Our target is a thioesterase domain-containing protein from Alcaligenaceae, possibly just one domain of the full protein. The site we are looking at combines loops, strands and a stretch of helix, with hydrophobic side chains lying beside polar and charged ones.

Here is the target sequence: MVALPTRFNERQSLMNSSHLVPDGFAPIFMVEPFTTMIGPIYSKPDGANLFRLGFRVSQEHLNIERVVHGGMLSTVADQAIGVNVAHANNQTNDVLTMHLSVDFISPAVLGDWVEASVSLSKVSGRVRFGNCELRVGDRLVLKASAIFAARVHKDR

And here is the starting binder, a nanobody of 125 residues: QVQLVESGGGSVQAGGSLRLSCAASGSGVKLYTFGWFRQAPGKEREGVAALSTDDGSTYYANSVKGRFTVSLDNAKNTVYLQMNSLKPEDTALYYCAASSKRRRYLFGENTFDYWGQGTQVTVSA

Folding the sequences together gives this model.
Amino acid sequence: MVALPTRFNERQSLMNSSHLVPDGFAPIFMVEPFTTMIGPIYSKPDGANLFRLGFRVSQEHLNIERVVHGGMLSTVADQAIGVNVAHANNQTNDVLTMHLSVDFISPAVLGDWVEASVSLSKVSGRVRFGNCELRVGDRLVLKASAIFAARVHKDR
Amino acid sequence: QVQLVESGGGSVQAGGSLRLSCAASGSGVKLYTFGWFRQAPGKEREGVAALSTDDGSTYYANSVKGRFTVSLDNAKNTVYLQMNSLKPEDTALYYCAASSKRRRYLFGENTFDYWGQGTQVTVSA
């Protein structure tokens, strides 16, 4: 005879919308189709002139093993570094990814809040360098480094 | 200090049009990004449209795309929101927002430094 496990979750709507997004994060208002498809993606100021990105893991983010797809994590890493490179030194440069190196450290799962924090190494000239880490709480999920080409806009 | 003053709100029947204006004034601060936000009663404030002055790029929420147009008159330092084909669900307090920082790829509420007091738009069925 097998004892049934004690029911842990009595509430039918477990996803508490007030805990979906940590304090200080706001959704990025985007018209760009790819980010809209994988989103919402959120941002929060992270000290002087840096932005932290975040997302809540949903079913659409999972691979067959029921953990967040490596491609999804890589996309967030690329976006986090790129956004910070683009805003560095109060500049208006578009940036294009030249290189993205990713180390997958531990998985993220459905319902996790994943945050990307960025550090910038070189943000002058046409070739820019940055790094990020993705974390769930204190647990490291991913390390990344990237190189971007910066394009200078014409004055208007 | 920067002041943003919205005007042009009012009541209109569904299918109608309104144009909101946001006049920017104040000492010494160049504004690089403008946005429109709205808040319906009992709801969170949401982004509607944004404009970057660097390249003139415009951005729209999916719910208003094709119906609303944001534009800037540099000579008057005034940003506009042309709202066409209005629906009852567009009823809200509309806010103008601006940033003194160059913003790209990040058009969320927390990327704007200055806010107007809002202008009411009411769309009746």

Numbering runs sequentially along each chain, not by an antibody scheme. All the structures and binding effects we discuss are computed, and none is measured. Each step makes a substitution in the parent, meaning the best design so far.

We begin in the binder's CDR3 with R104->Q. The arginine forms a salt bridge with target D94, rests against T92 and hydrogen-bonds through its backbone to H87. The substitution is predicted to impair binding, and the complex can no longer be modelled reliably. Glutamine is shorter and neutral, so losing the charge pair is a likely cause.

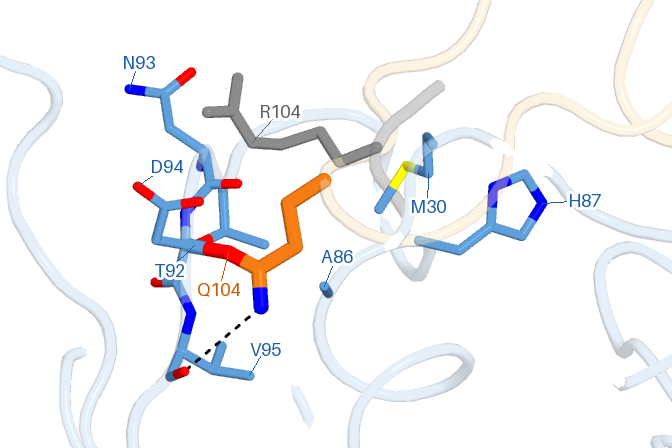
R104->Q beside target H87, T92 and D94, with the old side chain gray, the new one orange and target residues blue. Dashes in these pictures mark polar contacts in a single prediction; the text counts only contacts that most of the models share.

Next comes N110->E, also in CDR3. This asparagine hydrogen-bonds to the backbone of target G24 and S43 and touches A26 and P45. Glutamate is predicted to impair binding, and its placement is uncertain. An amide can donate hydrogen bonds while a carboxylate only accepts them, which may make it a poor partner for this stretch of backbone.

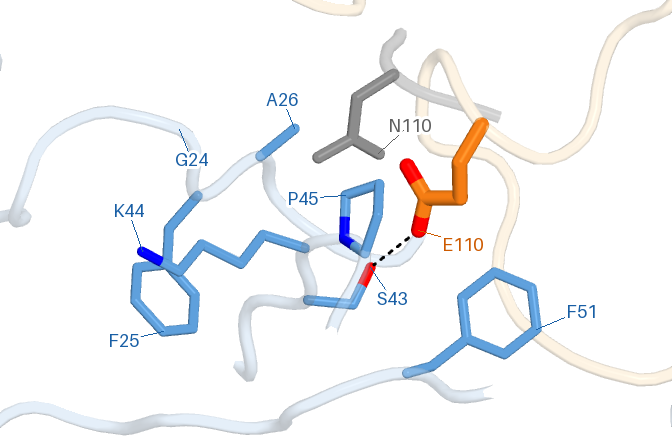
N110->E with target G24, A26, S43 and P45.

Now take Y105->W. The CDR3 tyrosine lies against target V83 and A86 and hydrogen-bonds to D94. The prediction is impaired binding. Tryptophan touches M30 and V83, the bond to D94 disappears, and binder L106 loses H87. The larger ring probably sits differently and disturbs its neighbor.

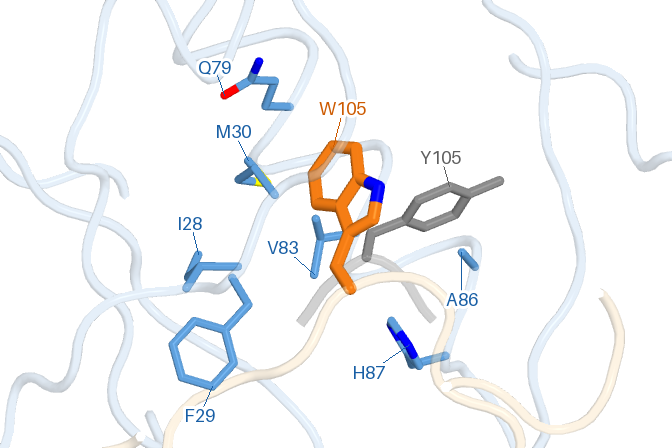
Y105->W with target M30, V83, A86 and H87.

With K101->Q we change a CDR3 lysine that only grazes target N90. Predicted binding is essentially unchanged, so we keep the parent. Glutamine brushes N49 and N90, and the positive charge seems to contribute little here.

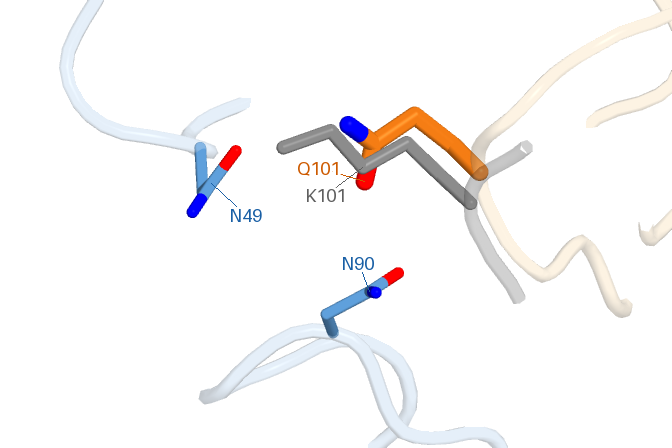
K101->Q with target N49 and N90.

What about F107->R? This CDR3 phenylalanine leans on target F29. Arginine is predicted to impair binding. It only skims P27, I28 and F29, although binder R102 gains a backbone hydrogen bond to T92. A charged side chain is probably a poor replacement for a ring against this hydrophobic loop.

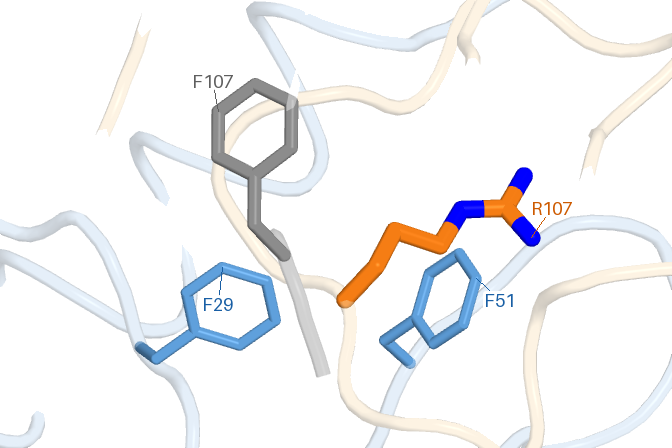
F107->R with target F29 and F51.

Staying in CDR3, E109->T replaces a glutamate that has only a glancing contact with target A26. This is predicted to improve binding, and it becomes the parent. Threonine touches A26 just as lightly, but target F29 now meets binder framework residue E46 instead of F107. In this parent, binder F107 and Y59 both lie against target M30. The benefit may come from that resettling or from removing a charge; the local contact doesn't explain it.

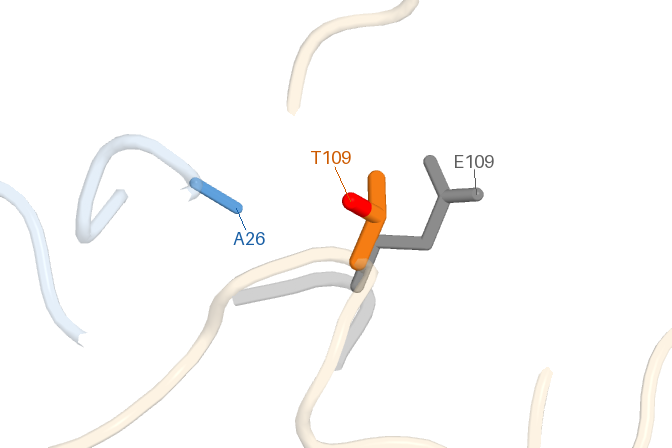
E109->T with target A26.

We move to CDR2 for S52->L, where the serine makes no lasting contact with the target. The substitution is predicted to impair binding. Leucine makes none either, yet other contacts shift: binder Y59 moves from target M30 to V31, A61 replaces E46 against F29, and R102 exchanges a hydrogen bond to N90 for one to T92. The added bulk may act indirectly by reshaping the binding surface.

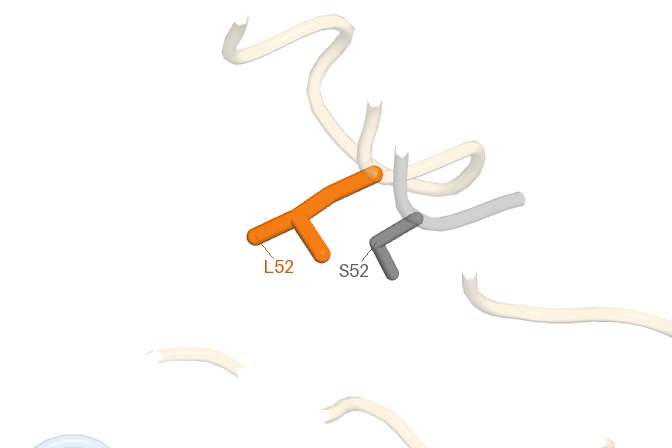
S52->L, with no target residue close enough to be drawn.

K101->I returns us to the lysine at the edge of target N90. Here the change is predicted to impair binding. Isoleucine still grazes N90, but binder Y59 and F107 leave M30 for V31 and F29, respectively, and E46 loses F29. Since glutamine was tolerated in the earlier parent, I would suspect the branched, hydrophobic side chain rather than the missing charge.

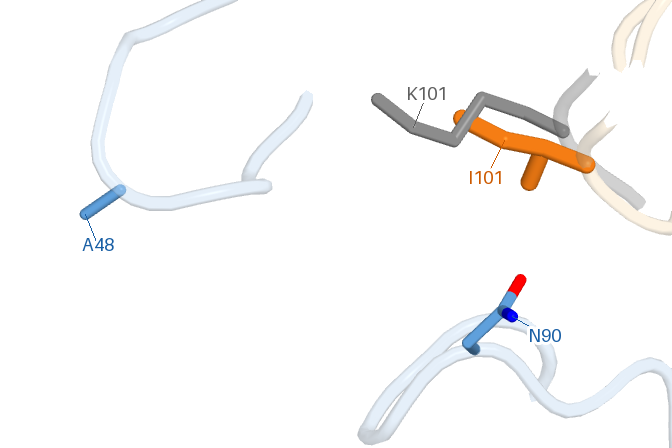
K101->I with target A48 and N90.

Consider R103->P, at a CDR3 arginine that lightly touches target F51, H87 and T92. Proline is predicted to impair binding severely, leaving no trustworthy arrangement of the complex. Those light contacts hardly explain it. More likely, proline's constrained backbone and missing amide hydrogen distort the loop that presents the neighboring residues.

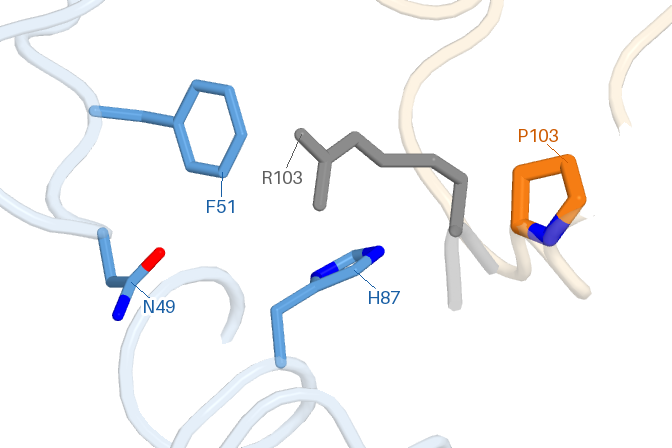
R103->P with target N49, F51 and H87.

In Y105->I, we replace the tyrosine that, in the current parent, rests on target V83 and A86. Again the change is predicted to impair binding greatly, with no dependable structure to inspect. Taken with tryptophan, this suggests that hydrophobicity is not enough and that tyrosine's size and shape suit the helix.

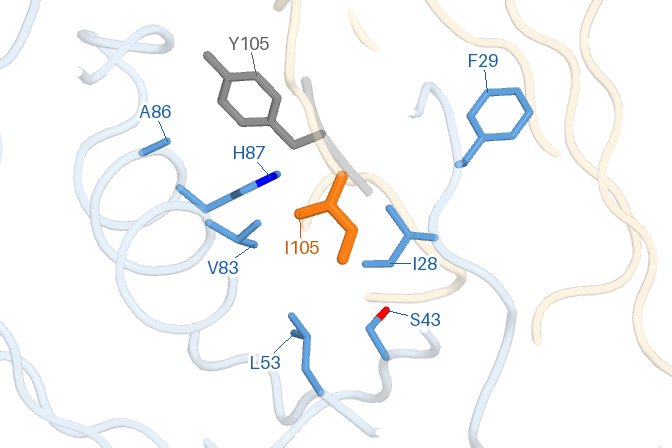
Y105->I with target V83, A86 and H87.

Back in CDR2, Y59->E changes the tyrosine lying against target M30. This substitution is predicted to impair binding by a large margin. Glutamate touches V31 instead, binder F107 slips from M30 to F29, and E46 loses F29. A short acidic side chain probably covers methionine poorly.

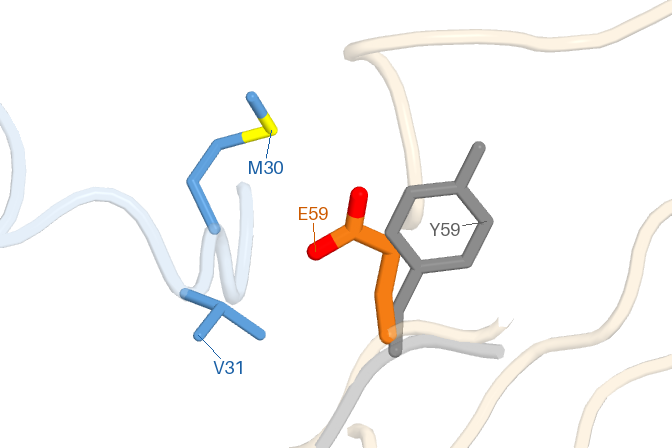
Y59->E with target M30 and V31.

Then we have L106->A. The CDR3 leucine nestles among target I28, F51, V83 and H87. Shortening it is predicted to impair binding. Alanine only skims I28, S43 and V83, and binder E46 loses F29, though N110 picks up P45. A methyl group presumably leaves this largely hydrophobic hollow underfilled.

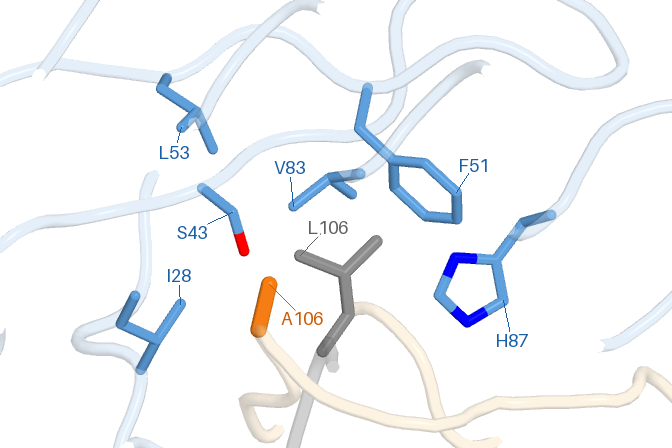
L106->A with target I28, S43, F51, V83 and H87.

Y59->R brings us back to the tyrosine against target M30. Arginine is predicted to improve binding, and we carry it forward alongside T109. It keeps the M30 contact, which binder A50 now joins. Elsewhere, binder R102 gains a salt bridge to target D155, although binder D54 also comes near that like charge. Arginine's long aliphatic stem may cover methionine as glutamate could not, and the new salt bridge may help too.

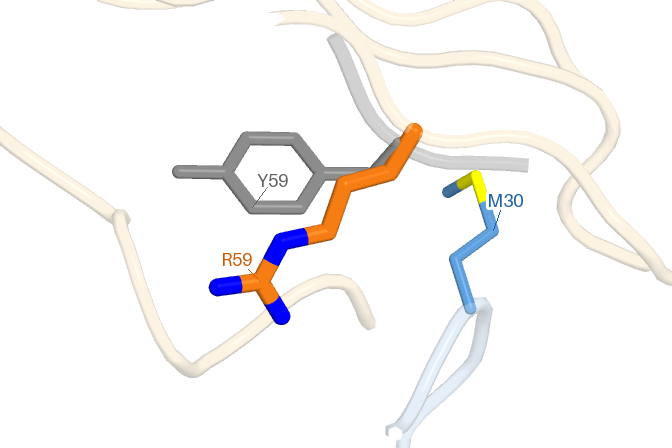
Y59->R with target M30.

For F107->D, the phenylalanine now lies against target M30, and its backbone hydrogen-bonds to that of F29. Aspartate is predicted to impair binding sharply. It touches F29 but keeps neither of those interactions, while binder E46 loses F29 and R102 loses its backbone bond to N90. With both charges faring poorly here, the target loop seems to favor a large nonpolar partner.

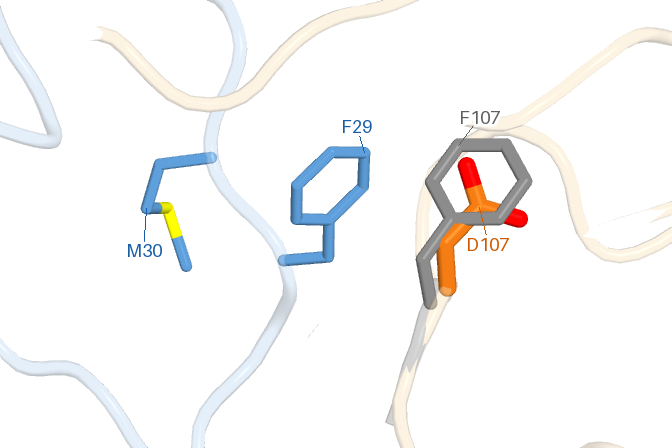
F107->D with target F29 and M30.

In R102->W, we replace a CDR3 arginine that hydrogen-bonds to target N90, touches Q91 and T92, and pairs with D155. Binding is predicted to stay about the same, and the parent stands. Tryptophan keeps the backbone bond to N90 and spreads across A86, H87, Q91 and T92. Binder F107 gains F29, R104 loses T92, and D54 no longer sits near D155. Broader packing and less repulsion may offset the lost salt bridge.

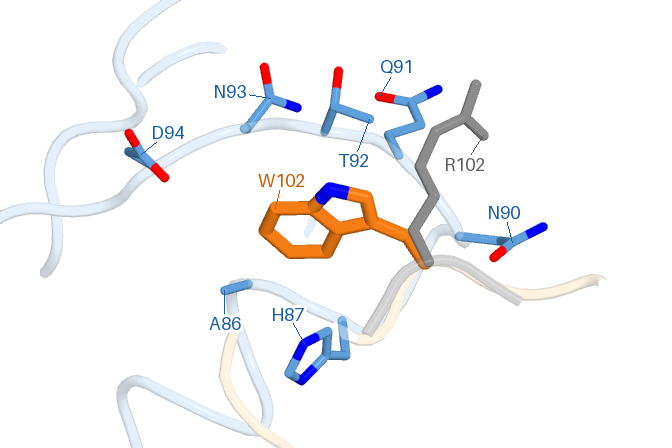
R102->W with target A86, H87, N90, Q91 and T92.

The best design overall therefore carries E109->T/Y59->R. It is predicted to bind far better than the start, with moderate confidence in the modelled interface.

Here is its sequence: QVQLVESGGGSVQAGGSLRLSCAASGSGVKLYTFGWFRQAPGKEREGVAALSTDDGSTRYANSVKGRFTVSLDNAKNTVYLQMNSLKPEDTALYYCAASSKRRRYLFGTNTFDYWGQGTQVTVSA

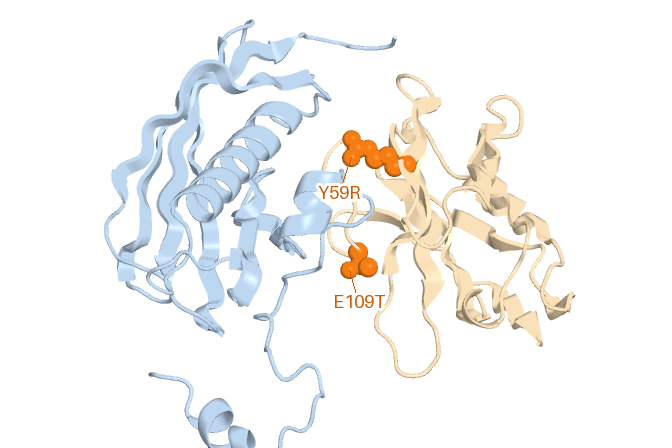
The final complex, with the target pale blue, the binder pale orange and the side chains from E109->T/Y59->R as orange spheres.

So what does this target want from a binder? The predictions favor an interface carried mainly by CDR3: R104 to pair with target D94, Y105 against the helix around A86 and H87, L106 to fill the hollow among I28, F51 and V83, and F107 at F29 and M30. Binder N110 supplies an amide for the target backbone at G24 and S43. They also favor a small, neutral threonine at binder position 109 and a long arginine at 59 to cover target M30. Position 102 accepts arginine or tryptophan, both keeping the backbone bond to target N90, and 101 accepts lysine or glutamine.

On the binder, the predictions argue against acids at 59 and 110, either charge at 107, proline at 103, leucine at 52 and isoleucine at 101. They likewise discourage neutralizing R104, shrinking L106, or trading Y105 for tryptophan or isoleucine.